# Side-chain swaps in a nanobody against a DUF6471 protein

A glutamine projected from a helix of the target, a DUF6471 domain-containing protein from Pseudomonadota, into the space where a nanobody's CDR1 and CDR3 loops met. All structures and binding effects described here were computed, and none was measured in a laboratory.

Target sequence: MNEQTWNQRATNLLKSQMVLAGMSYEELIQRLAAIGVDESYKGIANKINRGTFSFVFFMQCMKALGVNEIRL

Starting nanobody: QWQLVESGGGLVQAGGSLRLSCTASGFTFSNAAMGWYRQTAGNEREWVAWISKSGFPNYADSVKGRFTISRDNAKNTVYLQMNSLKPEDTAVYYCAAIQYDRSSGRIIRYWGQGTPVTVSS

Predicted structure:
């Protein structure tokens, strides 16, 4: 029985919010840029998939997605 | 050659309203996120509001509930309706366009020249 790592749980949480919002990396990048957070496609994909992104980055993504509330 | 032209700035009393407009040319407007930023003397430019290419708006906390961003793709124009204005809203307001370049995987940002807004107490 595999136990999900904390990094994988962080990745899954962020990706689930993207799925709920119907959000591609392309559009997320554009929305982040609009609030002053610059990412490339490869950079954001790597950051999200590693699950080691900062909490500040997560909050910026939630702002870009329009998410005000998250259930863990 | 791209261009962003702001209009609608000026002097207004606290509690009043202004509507800013920004007309774009020289790039595909419907593919760009459009936004408004503002800058006071001695400070960095701060994000105010933006609207995605699909029409999803987002606001800085300081203006949420008072400002409304909208776009008219047929006119290549983005608007900022500013209501219940406060003296702290005094700034130069800049229109911005942000495009995702699919071939490079990077963003391209365009800036207008700015339109000053003064809110007197």
């Amino acid at each position: 029985m595999n136990e999900q790592t904390w990094n994988q749980r962080a990745t899954n949480l962020l990706k689930s919010q993207m799925v709920l919002a119907g959000m591609s990396y392309e559009e997320l990048i554009q929305r982040l840029a609009a609030i002053g957070v610059d990412e490339s496609y490869k950079g954001i994909a790597n950051k999200i998939n590693r699950g080691t992104f900062s909490f500040v980055f997560f909050m910026q993504c939630m702002k870009a997605l329009g998410v005000n509330e998250i259930r863990l | 050659q791209w261009q962003l032209v702001e209009s609608g700035g000026g002097l207004v009393q606290a509690g009043g309203s202004l509507r800013l407009s920004c007309t774009a040319s020289g790039f595909t407007f419907s593919n760009a996120a459009m936004g408004w930023y503002r800058q006071t003397a001695g400070n960095e430019r701060e994000w105010v509001a933006w609207i995605s290419k699909s029409g999803f708006p987002n606001y800085a906390d300081s203006v949420k509930g008072r400002f409304t961003i909208s776009r008219d793709n047929a006119k290549n124009t983005v608007y900022l309706q500013m209501n219940s204005l406060k003296p702290e809203d005094t700034a130069v307001y800049y229109c911005a366009a942000i495009q995702y370049d699919r071939s490079s995987g990077r963003i391209i940002r365009y800036w207008g020249q700015g339109t000053p807004v003064t809110v007197s107490s």

Numbering runs sequentially along each chain and follows no antibody scheme, making that glutamine the target's Q30. Each design was built on, and compared with, the best sequence so far, called the baseline.

## S52V and N58F

With S52V and N58F in CDR2, the nanobody was predicted to hold the target more weakly. S52 had only grazed target E27 and R31, whereas N58 had rested against target K63, hydrogen bonding to its backbone and side chain. Phenylalanine cannot make those bonds, a plausible cost, but the variant could not be placed reliably and either swap might have contributed.

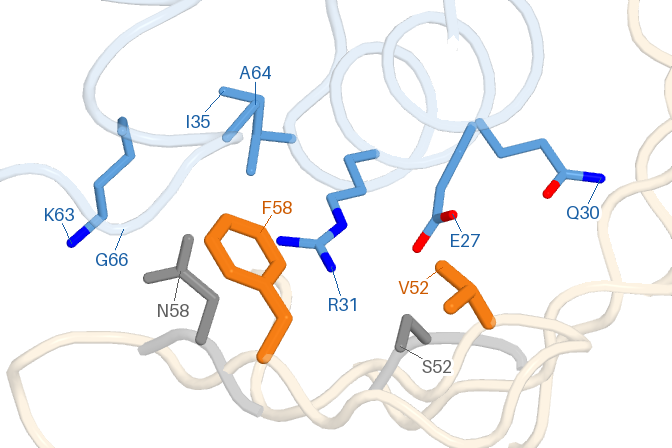
S52V and N58F near target E27, R31 and K63, with old side chains gray, new ones orange and target residues blue. Dashes in these pictures mark polar contacts in a single prediction; only those that persist from model to model count as bonds in the text.

## S52R

The modelled interaction suffered with S52R. A long, positive side chain replaced a small serine beside target R31, so crowding or repulsion was possible, although no dependable structure showed either. The starting sequence remained the baseline.

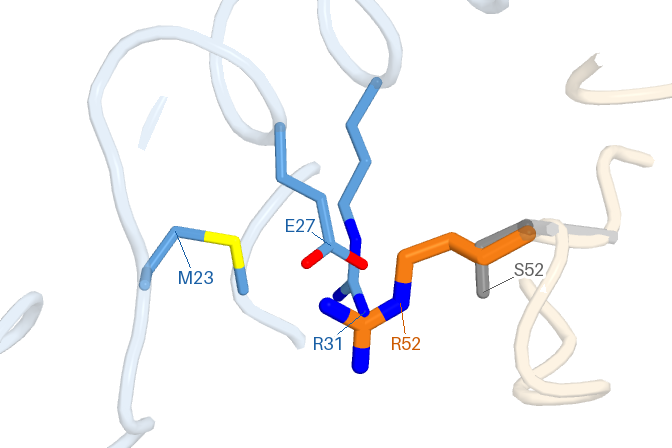
S52R laid onto the earlier design's pose, near target M23, E27 and R31.

## F56Y

F56Y in CDR2 had a roughly neutral influence on predicted binding. Phenylalanine had lain against target R31, L65 and G66. Tyrosine kept the R31 and G66 contacts, lost L65 and hydrogen bonded to the G66 backbone. The trade appeared even, and the swap was not kept.

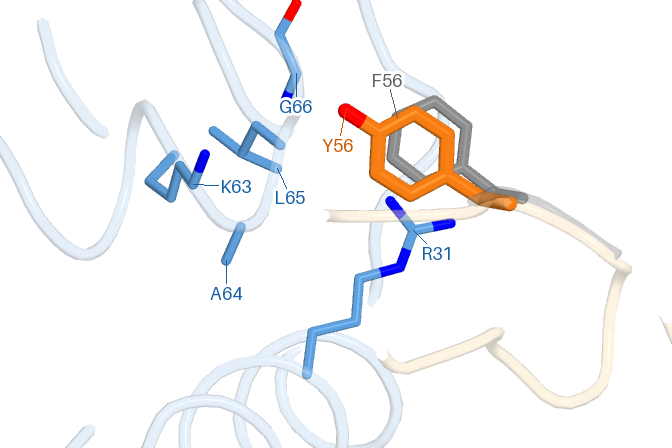
F56Y beside target R31, L65 and G66.

## R102W

A nanobody carrying R102W in CDR3 was expected to grip the target less well. Arginine had formed a salt bridge with target E26, which an uncharged ring could not replace. Where the tryptophan would sit remained uncertain.

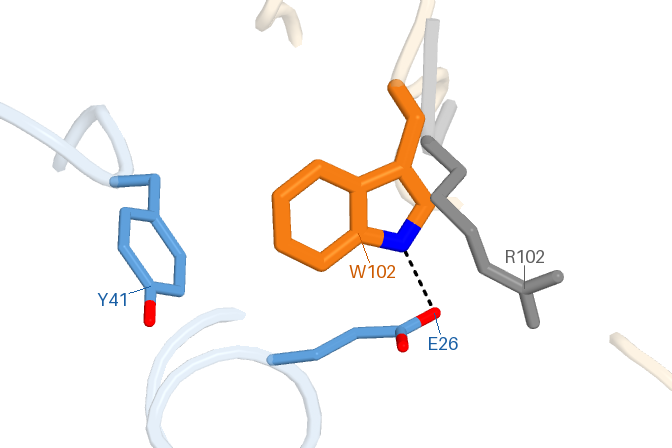
R102W near target E26 and Y41.

## Y59K

The computed interaction was essentially unaffected by Y59K in CDR2. Both residues hydrogen bonded to target K63 through their own backbone, which probably explained why the side chain mattered little. The baseline kept its tyrosine.

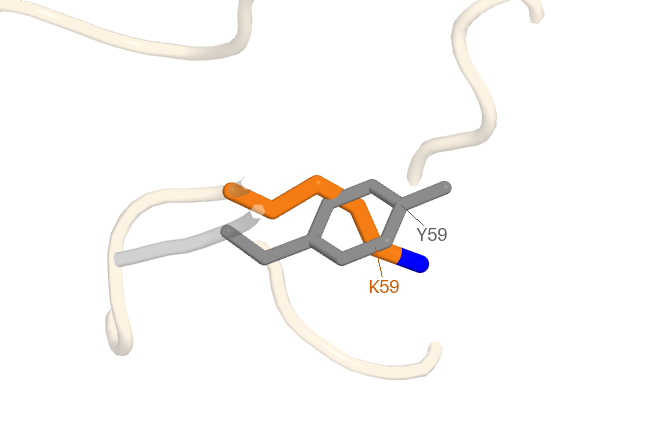
Y59K, with no target residue close enough to be drawn.

## N58S

N58S in CDR2 disfavored predicted binding, and its bound arrangement was unresolved. Serine is polar but shorter than asparagine, and may not have reached both the backbone and side chain of target K63. Together with the design containing N58F, this suggested a need for both reach and hydrogen bonding.

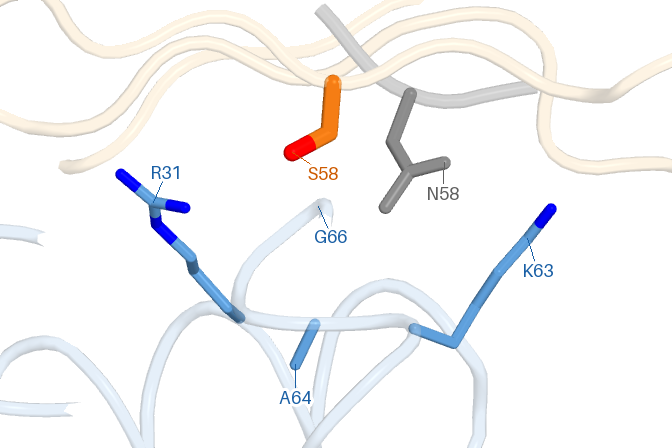
N58S near target R31, K63, A64 and G66.

## I98N

With I98N in CDR3, the predicted hold on the target weakened. Isoleucine had covered target A33 and A34 while its backbone hydrogen bonded to target Q30. No trustworthy placement emerged, but a polar amide would be a poor partner for those alanine methyl groups.

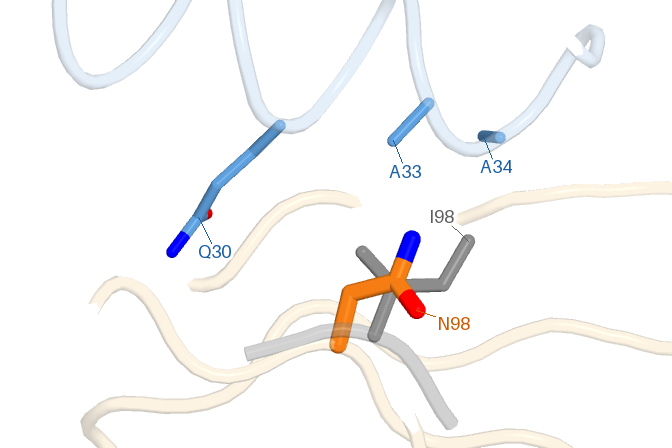
I98N beside target Q30, A33 and A34.

## R102E

The modelled interaction suffered with R102E. The swap put a negative charge where arginine had paired with the negative target E26. Repulsion was a reasonable inference, though the new geometry was uncertain and losing the salt bridge might have been enough.

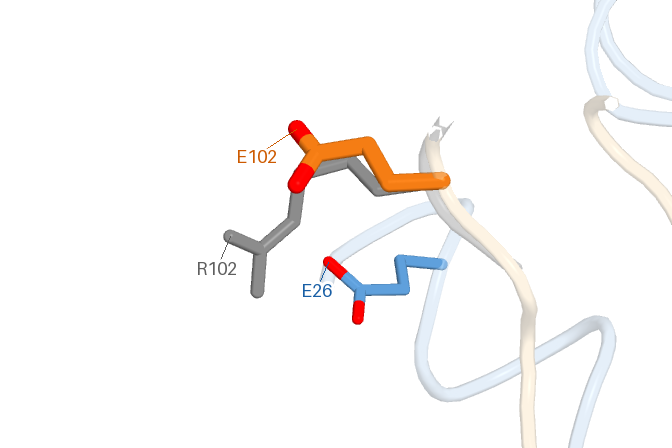
R102E near target E26.

## W50Y and I98Y

W50Y in CDR2 and I98Y in CDR3 were together about neutral for predicted binding. Y50 preserved tryptophan's contacts with target R31 and A34 and added hydrogen bonds to target E27 and Q30. Y98 lay against target Q30 and A34, giving up the A33 contact and the backbone bond to Q30.

Elsewhere, binder W47 and R106 gained contacts, while binder N31 and R109 lost hydrogen bonds and F56 left target G66. Gains and losses seemed to cancel, and neither swap was carried forward.

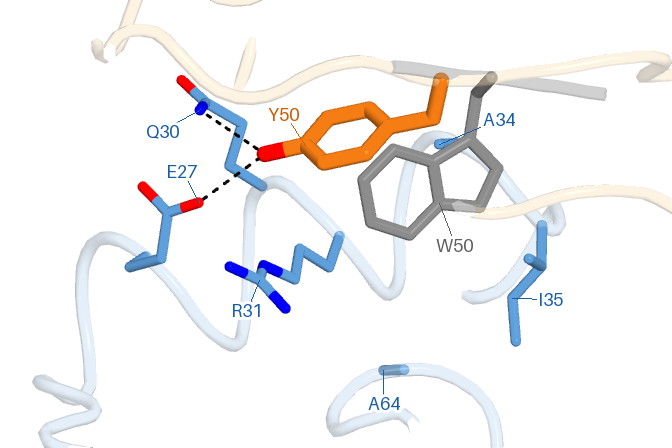
W50Y near target E27, Q30, R31 and A34.

## Y59A and R102G

Adopting Y59A and R102G was predicted to loosen the hold on the target, and the complex could not be modelled with confidence. Glycine removed the charge that had paired with target E26, whereas alanine could in principle keep the backbone bond to target K63. Earlier designs made R102G the likelier cause, without clearing Y59A.

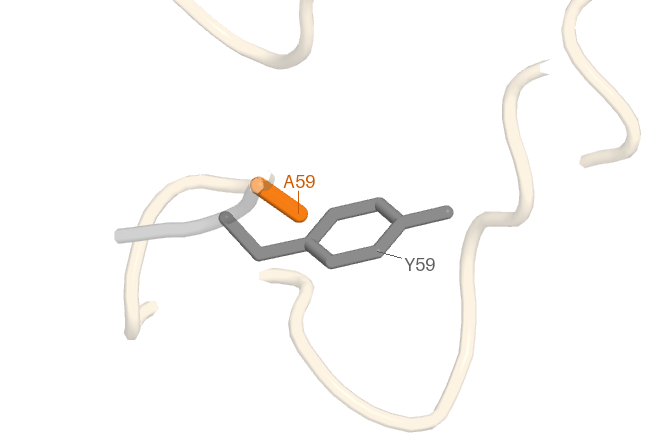
Y59A, with no target residue near enough to be drawn.

## Q99L

The computed interaction benefited from Q99L in CDR3. Glutamine and leucine both merely brushed target Q30, and the new contact appeared elsewhere, between binder R106 and target S40. The contacts did not clearly explain the gain. This design became the baseline.

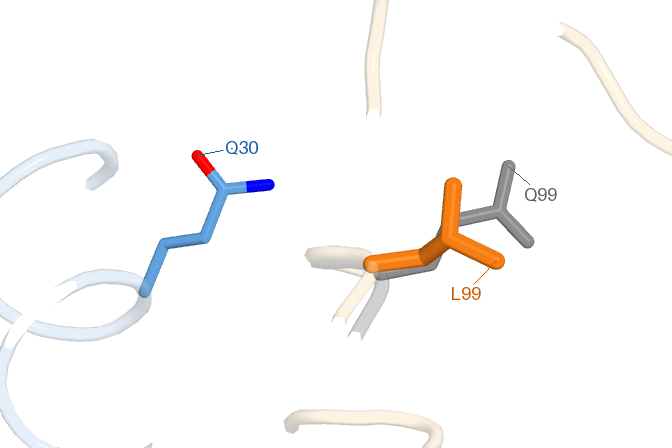
Q99L near target Q30.

## R109N

R109N in CDR3 disfavored modelled binding and was dropped. Arginine had leaned on target A33, hydrogen bonded to its backbone and formed a salt bridge with target D38. Short, neutral asparagine presumably could not do the same work, although its position was not established.

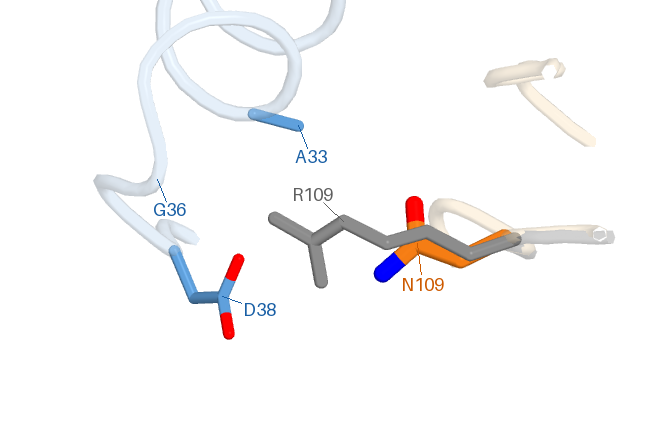
R109N laid onto the earlier design's pose, near target A33, G36 and D38.

## Y100F and G105D

With Y100F and G105D in CDR3, the target was predicted to be held more tightly. F100 retained tyrosine's contacts with target E26 and I29, suggesting that the hydroxyl was dispensable. G105 had made a backbone-to-backbone hydrogen bond with target Y41. D105 settled against target S40 and Y41 and bonded to the backbones of Y41 and K42.

Aspartate often suits the exposed backbone NH groups at the start of a helix, but neither swap was tested alone. Binder S54 also gained a hydrogen bond to target E27, while binder R106 and I107 lost contact with target S40 and Q30, respectively. Both swaps joined Q99L in the baseline.

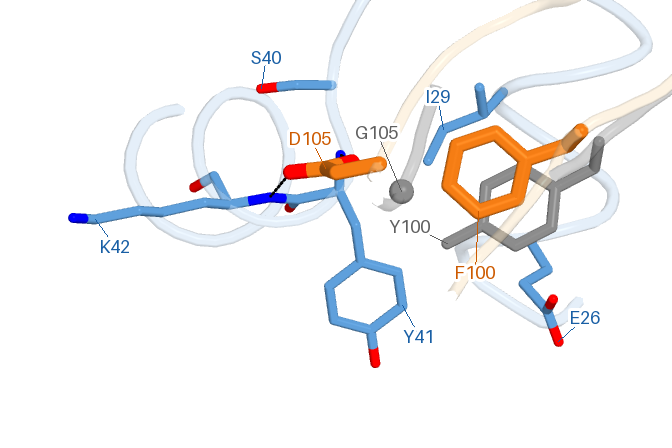
Y100F and G105D near target E26, I29, S40, Y41 and K42.

## I107R

The predicted interaction suffered badly with I107R in CDR3. Isoleucine had nestled against the nonpolar target residues I29 and A33. The variant had no reliable docked structure, but burying a charge on that patch would probably be costly.

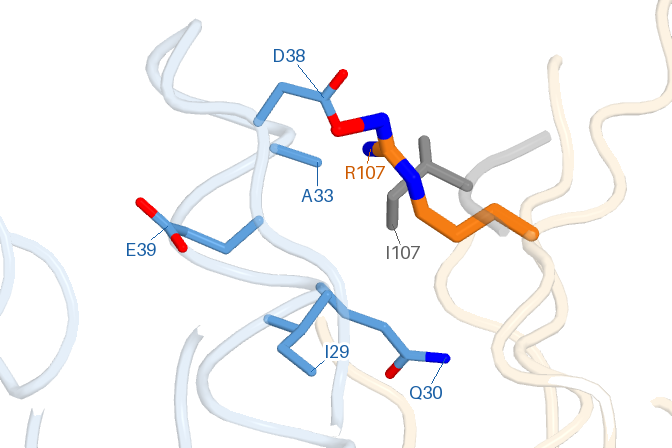
I107R near target I29, A33 and D38.

## I98Q

I98Q strongly disfavored computed binding and left the arrangement of the complex in doubt. As with I98N, an amide replaced the hydrocarbon over target A33 and A34. The longer amide offered no rescue, pointing to polarity as the likely problem.

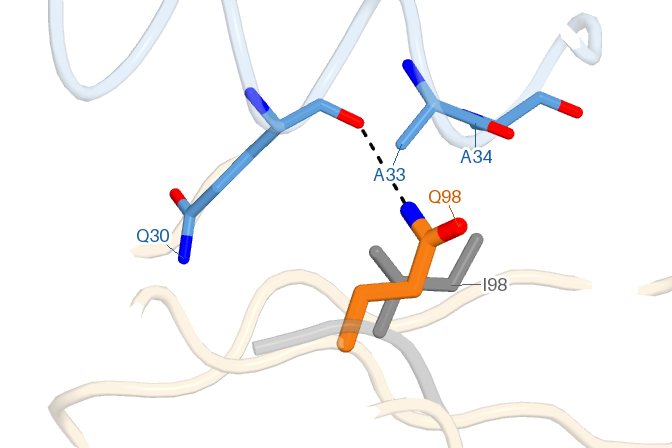
I98Q beside target Q30, A33 and A34.

## I98V

With I98V, the target was expected to be held about equally tightly. Valine kept the backbone bond to target Q30 but lost the contacts with target A33 and A34, while binder I107 gained one with target D38. Nonpolar character apparently mattered more than an exact fit. The baseline retained isoleucine.

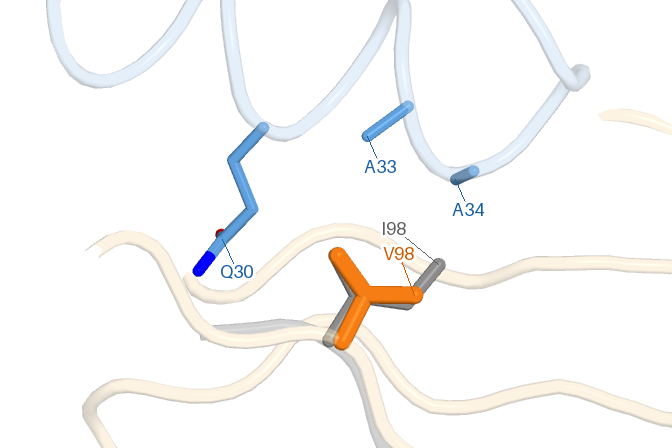
I98V beside target Q30, A33 and A34.

## A33T

The modelled interaction benefited from A33T in the binder's CDR1. Alanine had simply touched target Q30, whereas threonine hydrogen bonded to it, plausibly because a hydroxyl suits a glutamine amide. Target Q30 also gained packing from binder I98 and a backbone hydrogen bond from binder F100. Binder W50 exchanged target I35 for A64, and binder S54 lost its bond to target E27. The swap was kept.

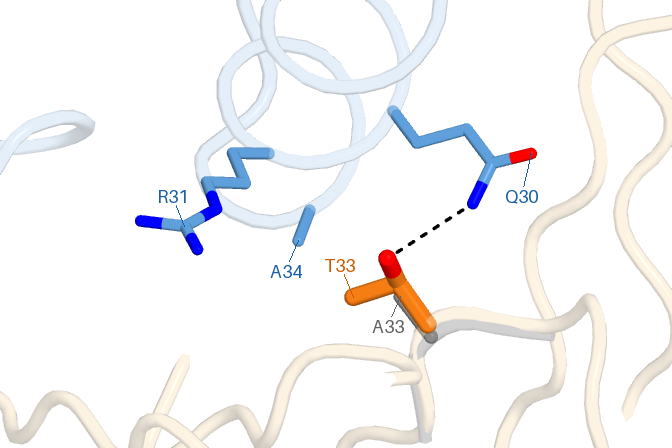
Binder A33T near target Q30, R31 and A34.

## What the target wanted

The best design combined A33T, Q99L, Y100F and G105D. It was predicted to bind far better than the start, with moderate confidence in its interface.

Final nanobody: QWQLVESGGGLVQAGGSLRLSCTASGFTFSNATMGWYRQTAGNEREWVAWISKSGFPNYADSVKGRFTISRDNAKNTVYLQMNSLKPEDTAVYYCAAILFDRSSDRIIRYWGQGTPVTVSS

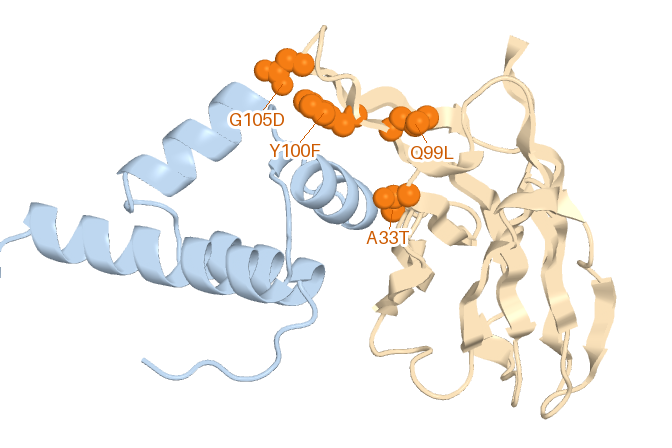
The whole final complex, with the target pale blue, the binder pale orange and side chains that differ from the start as orange spheres.

The predictions favored a nonpolar center over target I29, A33 and A34, supplied by isoleucine at binder position 107, isoleucine or valine at 98, and an aromatic ring at 100. Aromatic residues at binder positions 47, 50 and 56 covered the neighboring surface around target R31, I35 and K63. Leucine was preferred at 99, for reasons that remained unclear.

Around that center, they favored matched polar partners: binder T33 for target Q30, N58 for target K63, and arginines at 102 and 109 for target E26 and D38. Aspartate at 105, tested only alongside F100, suited the backbone of target Y41 and K42. The swaps to avoid, by these predictions, were amides at 98, arginine at 52 or 107, and those that removed N58 or either salt-bridging arginine.